# Fitting a minibinder to the helix and strands of an anti-sigma factor

This site on an anti-sigma factor from a Thermoanaerobaculia bacterium poses a problem of mixed chemistry. A helical stretch presents leucine, alanine and valine among charged side chains, and the neighboring strands add both aromatic and polar groups. A binder has to cover the greasy surface without burying charges that lack a partner.

Target sequence: MRLARLESEVGRLEAAAKAERETLAAAVAELERQRDFVTARAALVFDLRPPGTSPQPTARGRLWVAADHQHWQLEVAGLAPTPAGREYQVWFLVDGLPYSGGSFAVTAGRGALVDAQMPAGTSGVALTLERAGGVPAPTTPRLLVGDSPVDL

The starting minibinder has 64 residues, arranged as four strands and a helix: MSEKRAVFELRVENDVVIEVIEDEDSKHIEVDIIYPDGRIFTQTLPKKMKEELIEKIREIFGER

Predicted complex (target, then binder):
Amino acid sequence: MRLARLESEVGRLEAAAKAERETLAAAVAELERQRDFVTARAALVFDLRPPGTSPQPTARGRLWVAADHQHWQLEVAGLAPTPAGREYQVWFLVDGLPYSGGSFAVTAGRGALVDAQMPAGTSGVALTLERAGGVPAPTTPRLLVGDSPVDL
Amino acid sequence: MSEKRAVFELRVENDVVIEVIEDEDSKHIEVDIIYPDGRIFTQTLPKKMKEELIEKIREIFGER
Repeated sequence: MRLARLESEVGRLEAAAKAERETLAAAVAELERQRDFVTARAALVFDLRPPGTSPQPTARGRLWVAADHQHWQLEVAGLAPTPAGREYQVWFLVDGLPYSGGSFAVTAGRGALVDAQMPAGTSGVALTLERAGGVPAPTTPRLLVGDSPVDL
Repeated sequence: MSEKRAVFELRVENDVVIEVIEDEDSKHIEVDIIYPDGRIFTQTLPKKMKEELIEKIREIFGER
């Protein structure tokens, strides 16, 4: 028996098992965040659409805001997979100034929930593609914009 | 042709419904949280995690 081959096979299996546990743990953590939102009634929705110059014209999004105007949930579809070293970043627009709501990666066309506190006076929402970890202000064209929220 | 079916459903407070959906031709399941105000949250996970995920959903949303 070749010991080096067996050790390599064990390492591959251990890495696969670790990845599976991490996938399940991430899904469970997201369900726990959703549990907190289950008891909050959505009061407002921003419908996010690409502007006419968007590099991703088939992308769509919706940002739900709870009645406390603090909790929010972003859902996106039709986004390109996140390039290496990049993340999508959500921005809350207050008096025309962008405030970061956090950044996330997209796989399989679905967006992640970002549970950041929403700034008071938010009148619009935008999404951009930025470096991983996020940036203090947008550096790329807006992929999605919503500035006409609808009361529920 | 694939066929999707709900293999688990849980109604929780405020008329929210959680469903686990299986597509026979996919190696993945969908977990949907469906809110009465029209919000839908969806996650996609490997099918092999189905039973453990259902157990966690029950723990998180108040069935045990």

Every structure here is computed, and every binding outcome is inferred from those models, with nothing measured. Each mutant is built on the baseline, the best design up to that point, and compared with it. All swaps are in the binder.

## Strand 4, its neighbors and the binder helix

In the prediction, F41->M, I60->P and F61->L together seem to diminish affinity sharply. The mutant cannot be placed reliably on the target. In the baseline, binder F41 lies against target E30 and Q34 and makes a backbone hydrogen bond to target E75, while binder I60 and F61 cover target L31 and R35. Removing both rings and putting proline in the helix could undermine both areas, but no swap is isolated.

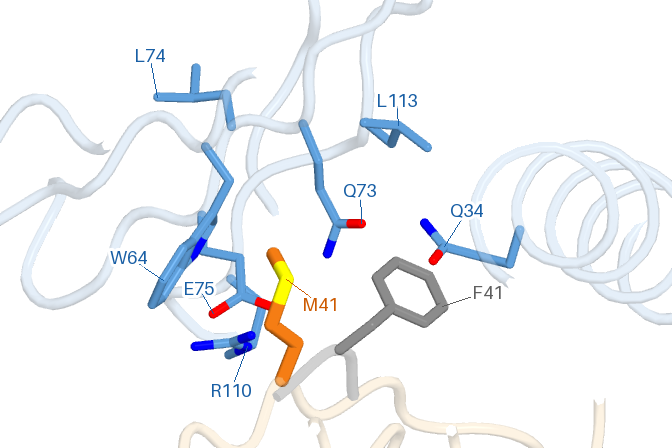
F41->M is laid onto the earlier design's pose near target Q34, E75 and R110, with the old side chain gray, the new one orange and target residues blue, as in all close-ups. Each close-up shows one of several predicted models, with close polar atoms joined by dashes; a bond that most other predictions lack is treated as absent in the text.

Against the target, the D37->E, M49->L form is predicted to perform better than the baseline. Binder E37 keeps the loop's hydrogen bond to the backbone of target A42 and now also rests against that residue. Binder L49 stays on target T23 and L24 but leaves E20, and binder R39 gains a hydrogen bond to target Q73. Glutamate's reach or leucine's compact nonpolar shape may be responsible. Both swaps carry forward.

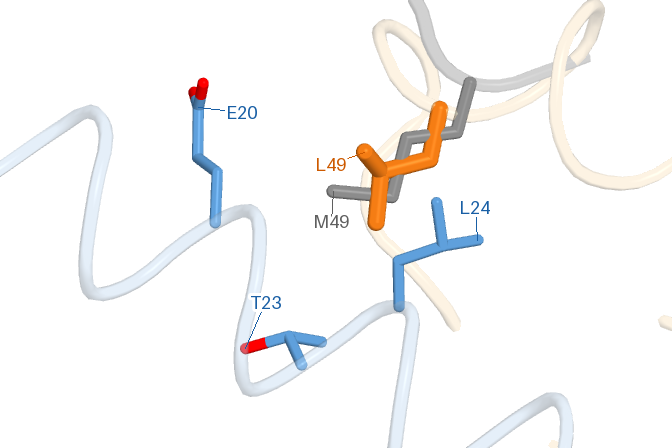
M49->L is shown beside target E20, T23 and L24.

E52->K is evaluated next, and the computed call on binding is neutral. The lysine keeps the contact with target L24 and forms a salt bridge to target E20, but binder K48 loses its own bridge to that glutamate. One lysine apparently just replaces another, and the baseline stands.

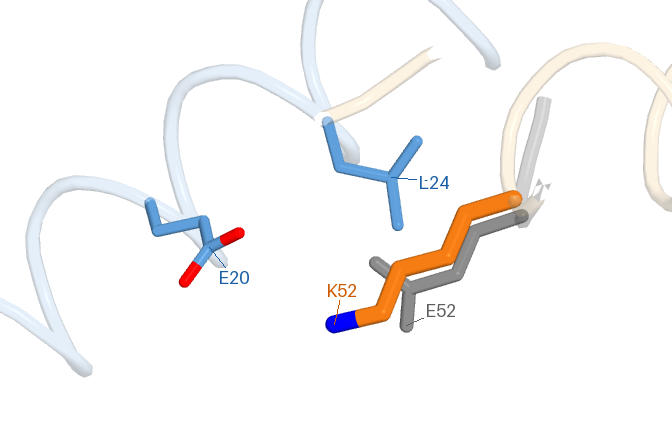
E52->K is shown with target E20 and L24.

V16->M, I40->D and I60->Y seem to diminish predicted affinity greatly, leaving no dependable model of the complex. In the baseline, binder V16 sits on target V38, binder I40 grazes target Q73 and E75, and binder I60 lies across target L31, E32 and R35. Aspartate could repel target E75, and the larger side chains could crowd their sites. These effects cannot be separated here.

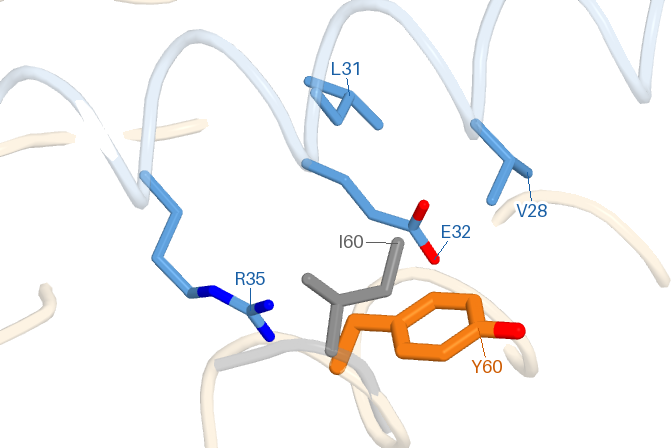
I60->Y is shown among target V28, L31, E32 and R35.

The F41->W form is expected to perform on a par with the baseline. The indole hydrogen-bonds to target E30 and reaches target L31, but the contact with target A112 and the backbone bond to target E75 disappear. Binder Q43 also comes off target E30. Gains and losses plausibly cancel, and phenylalanine stays.

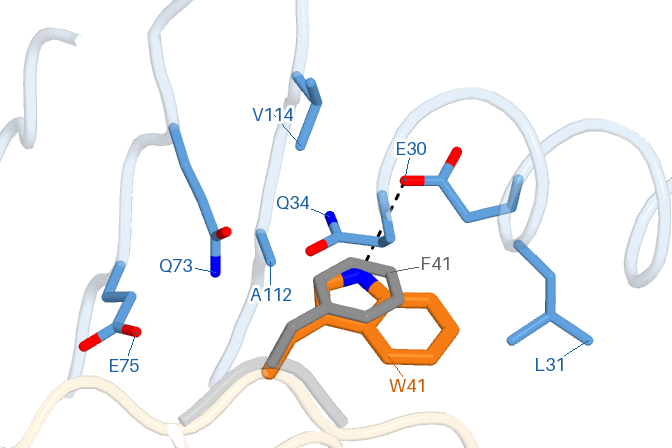
F41->W is shown with target E30, L31, Q34, E75 and A112.

For K48->G, the modelled effect on binding is neutral. Glycine gives up the salt bridge to target E20 and has no lasting contact of its own, while binder N14 picks up target R41. The bridge seems to be worth little, as is common for ion pairs exposed to water. The swap is not kept.

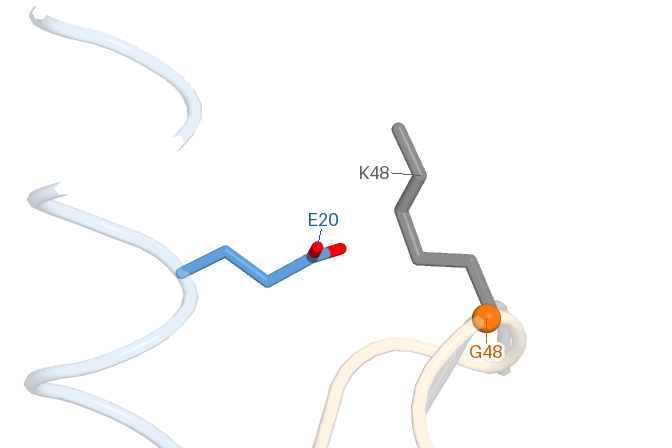
K48->G is shown next to target E20.

## The binder's sheet and the middle of its helix

V12->I seems to leave predicted affinity intact. The extra carbon turns a glancing contact with target V38 into a fuller one, and binder Y35 gains a hydrogen bond to the backbone of target Q34. Binder V16 and Y35 already cover that valine, so more coverage may add little. The baseline is unchanged.

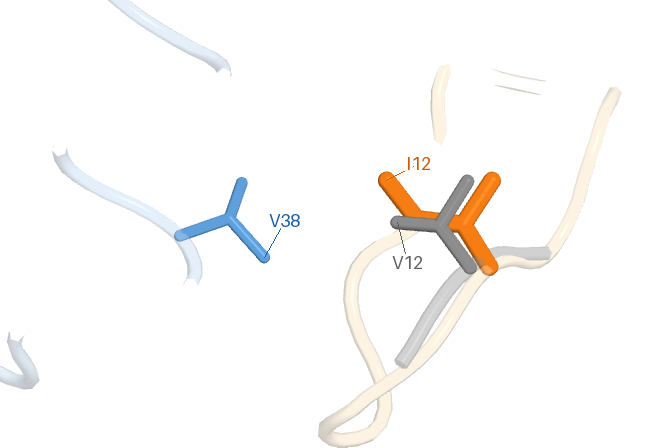
V12->I is shown beside target V38.

The A6->V, E13->V, L53->I form is modelled as binding about as well as the baseline. Binder position 6 stays clear of the target. Binder V13 only brushes target V38 and T39, where the glutamate rested on V38, and binder position 53 trades target L24 for L31. Contacts mostly move around, and the set is not carried forward.

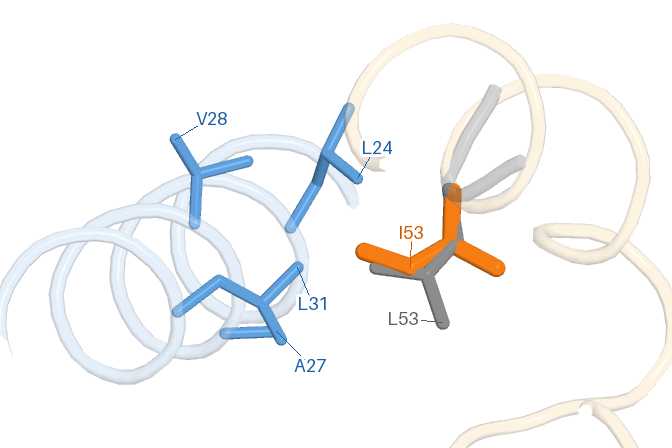
L53->I is shown among target L24, A27, V28 and L31.

Y35->F, E52->K and L53->F are evaluated together, and the predicted call is favorable. Without its hydroxyl, binder F35 loses the hydrogen bond to target Q34, but it keeps V38 and reaches W64. Binder F53 covers target A27 as well as L24, and binder K52 again pairs with target E20. Elsewhere, binder I18 gains target L31, binder R39 loses its bond to target Q73, and binder K4 comes near the like charge of target R110.

Since E52->K was neutral alone, better nonpolar coverage by the phenylalanines is a reasonable explanation, though neither is tested separately. All three swaps enter the baseline.

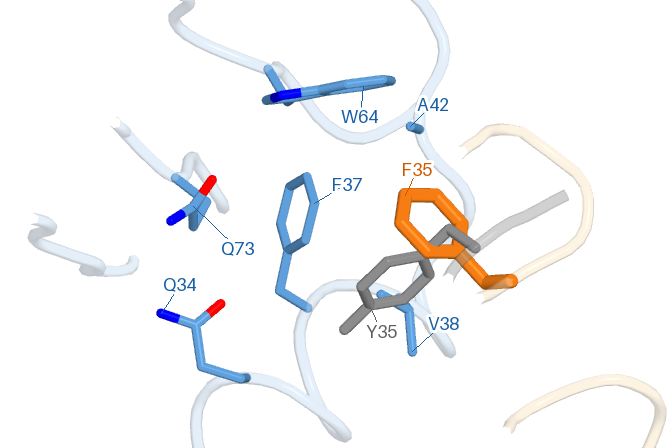
Y35->F is shown with target Q34, F37, V38, A42 and W64.

## Strand 4 and the far end of the binder helix

R39->E with F61->Y seems to diminish computed affinity severely, and the mutant finds no convincing position on the target. In the baseline, binder R39 lightly touches target W64 and E75, so reversing its charge could set acid against acid. Binder F61 covers target L31, E32 and R35, where an added hydroxyl might be buried without a partner. Either or both could be at fault.

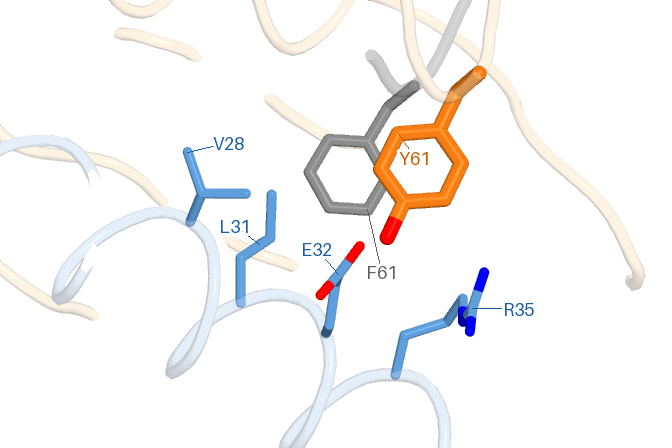
F61->Y is shown among target V28, L31, E32 and R35.

The K56->P form is predicted to perform far worse than the baseline. Binder K56 lies against target V28, whereas the proline mutant yields no trustworthy complex. Proline lacks the amide hydrogen that a helix needs, so it probably distorts the segment that presents binder F53, I60 and F61.

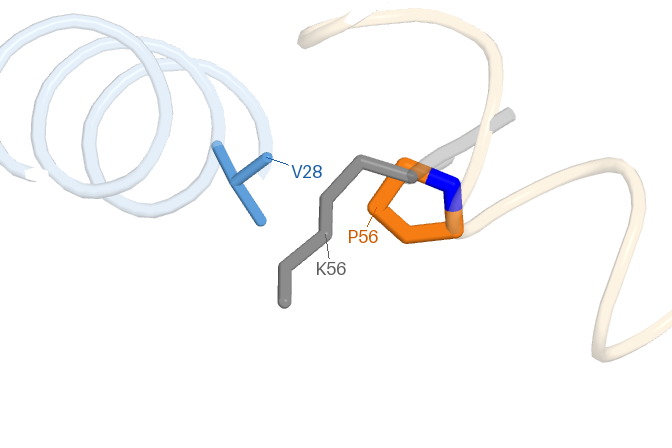
K56->P is laid onto the earlier design's pose beside target V28.

For T42->P, the computed verdict on binding is unfavorable. Threonine rests on target Q34, while proline meets target R110. Binder E37 and R39 gain target W64, but binder I18 loses target L31 and binder H28 loses target T107. Such scattered changes suggest that proline disturbs strand 4 and shifts how the binder sits. Threonine stays.

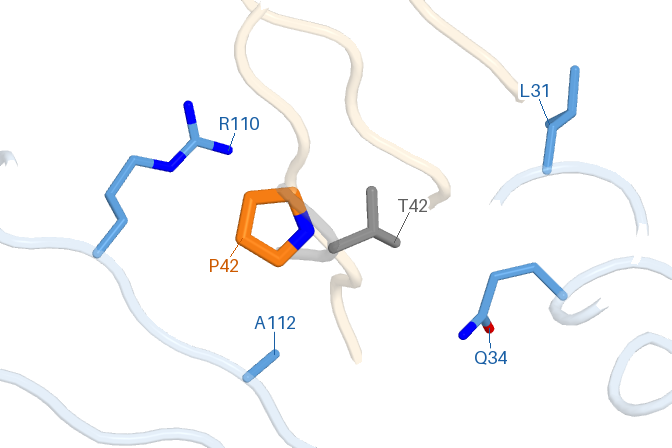
T42->P is shown with target L31, Q34, R110 and A112.

## Strand 3 and the surrounding sheet

E30->L seems to diminish affinity in the model. Binder E30 forms a salt bridge with target R110, and leucine makes no persistent contact in its place. The backbone hydrogen bond from binder F41 to target E75 goes too, suggesting that the bridge helps hold strand 4 against the target. The glutamate is retained.

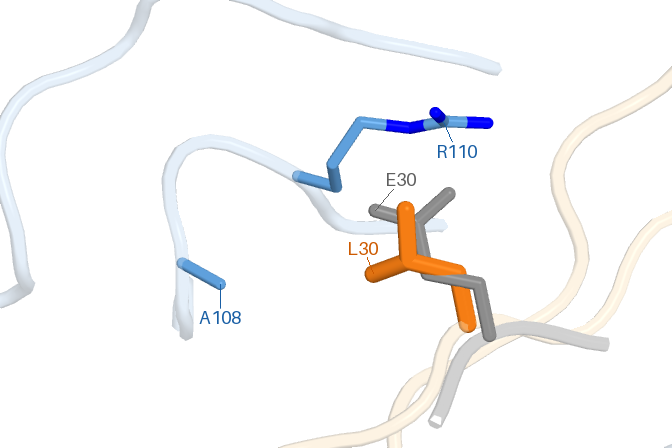
Binder E30->L is shown near target A108 and R110.

The A6->V form is predicted to perform better than the baseline. Neither side chain has a steady contact with the target, so the contacts do not explain the gain. Valine suits β-strands and may firm up the binder's sheet, although the earlier mutant containing this swap was neutral, with other swaps and a different baseline. V6 carries forward.

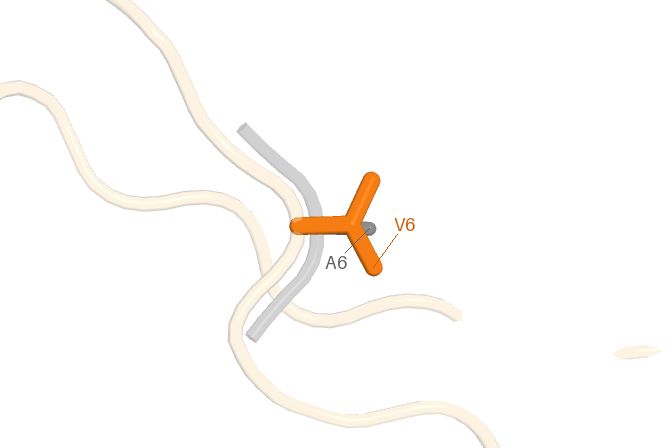
A6->V is shown with no target residue close enough to draw.

I18->M, E30->D and I33->K are evaluated as a set, and the expected effect on binding is unfavorable. Binder M18 still meets target L31, and binder D30 still bridges to target R110. Binder K33 keeps target V38 but exchanges the contact with Q34 for a hydrogen bond to Q73. Binder F35 loses target V38 and binder E37 loses target A42, despite some added contact along the target helix. A charge at the largely nonpolar position 33 is a plausible cost, but it is not isolated. None of these swaps is kept.

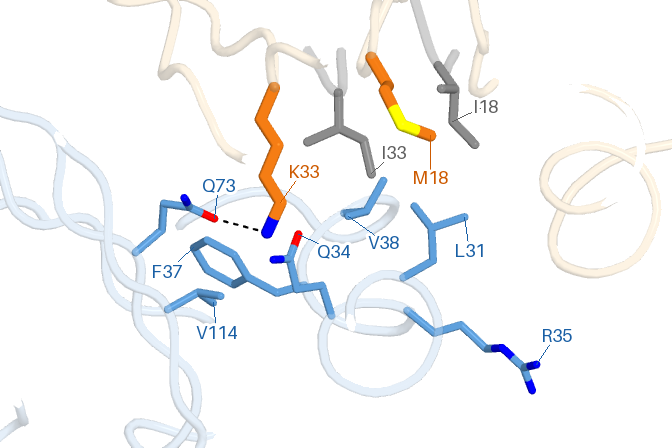
I33->K and I18->M are shown with target L31, Q34, V38 and Q73.

I33->L seems to enhance predicted affinity by a large margin. Leucine stays on target Q34 and lets go of V38. Binder E13 now hydrogen-bonds to target T39 and binder N14 to the backbone of target V38, while binder I18 leaves target L31 and binder E37 loses a salt bridge to target R41. The two side chains differ only in branching, so shape is the likely cause: leucine may let the neighboring loop settle closer to the target. This mutant becomes the baseline.

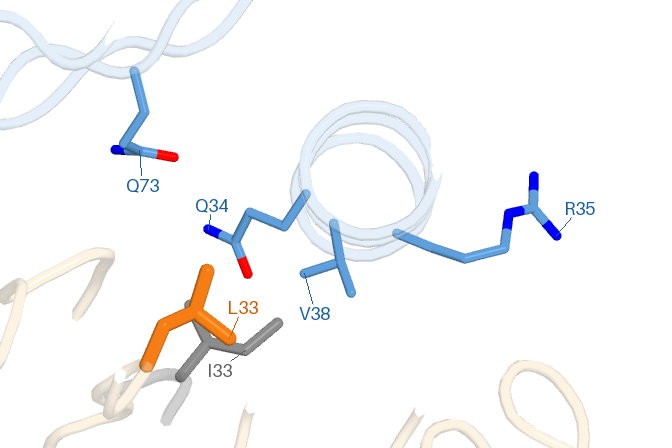
I33->L is shown among target Q34, R35, V38 and Q73.

The E30->T, F41->W, L49->M form is expected to bind worse than the baseline. Binder T30 loses the salt bridge to target R110. Binder F41 had lain against target R110, G111 and A112 with a backbone bond to E75, whereas tryptophan merely skims target L74, E75 and V76. Binder M49 touches the same residues as the leucine. The result echoes E30->L, but tryptophan, neutral on an earlier baseline, may contribute here. The set is dropped.

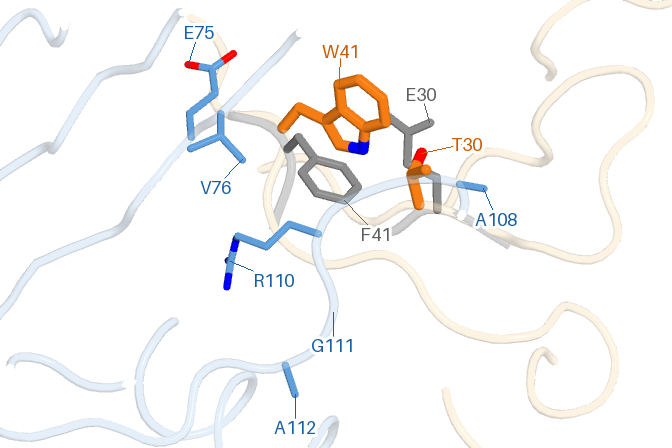
Binder F41->W and E30->T are shown with target E75, V76, R110, G111 and A112.

## The whole interface

The best design overall is the I33->L mutant, which also carries A6->V, Y35->F, D37->E, M49->L, E52->K and L53->F. It is predicted to bind far better than the starting design, with a confidently modelled interface.

Final sequence: MSEKRVVFELRVENDVVIEVIEDEDSKHIEVDLIFPEGRIFTQTLPKKLKEKFIEKIREIFGER

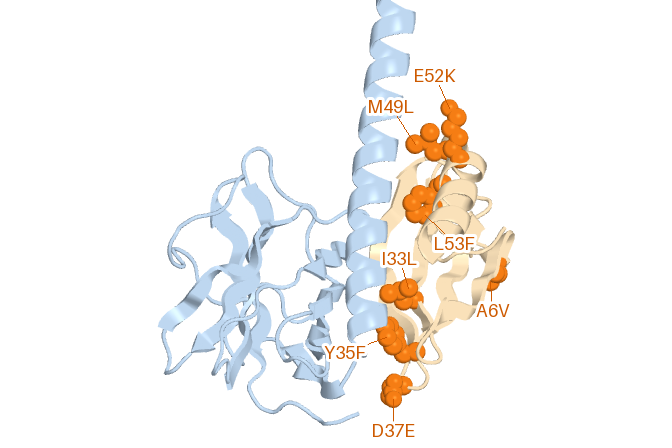
The whole final complex shows the target in pale blue, the binder in pale orange and side chains that differ from the start as orange spheres.

The predictions favor an unbroken binder helix that lays nonpolar side chains along target L24, A27, V28 and L31. Binder L49, F53, I57, I60 and F61 supply most of that face, though their individual shares are unresolved. The sheet continues the coverage, with binder L33 on target Q34, V16 on target V38, F35 on target F37 and A42, and I40 by target W64. Leucine at position 33 has the strongest single-swap support, and valine at position 6 appears to help from outside the interface.

Among polar contacts, the models favor an acid at binder position 30 facing target R110, together with the backbone bond from binder F41 to target E75. Hydrogen bonds from binder E13 and N14 to target T39 and V38 accompany the largest gain. Lysine pairing with target E20 appears optional, and neither tryptophan at 41 nor isoleucine at 12 offers a predicted benefit.

The predictions argue against proline in the binder helix or strand 4, and against removing the charge at position 30. More tentatively, because these swaps appear only in combination, they disfavor acids at binder 39 or 40 near target E75, lysine at 33, and tyrosine at 60 or 61.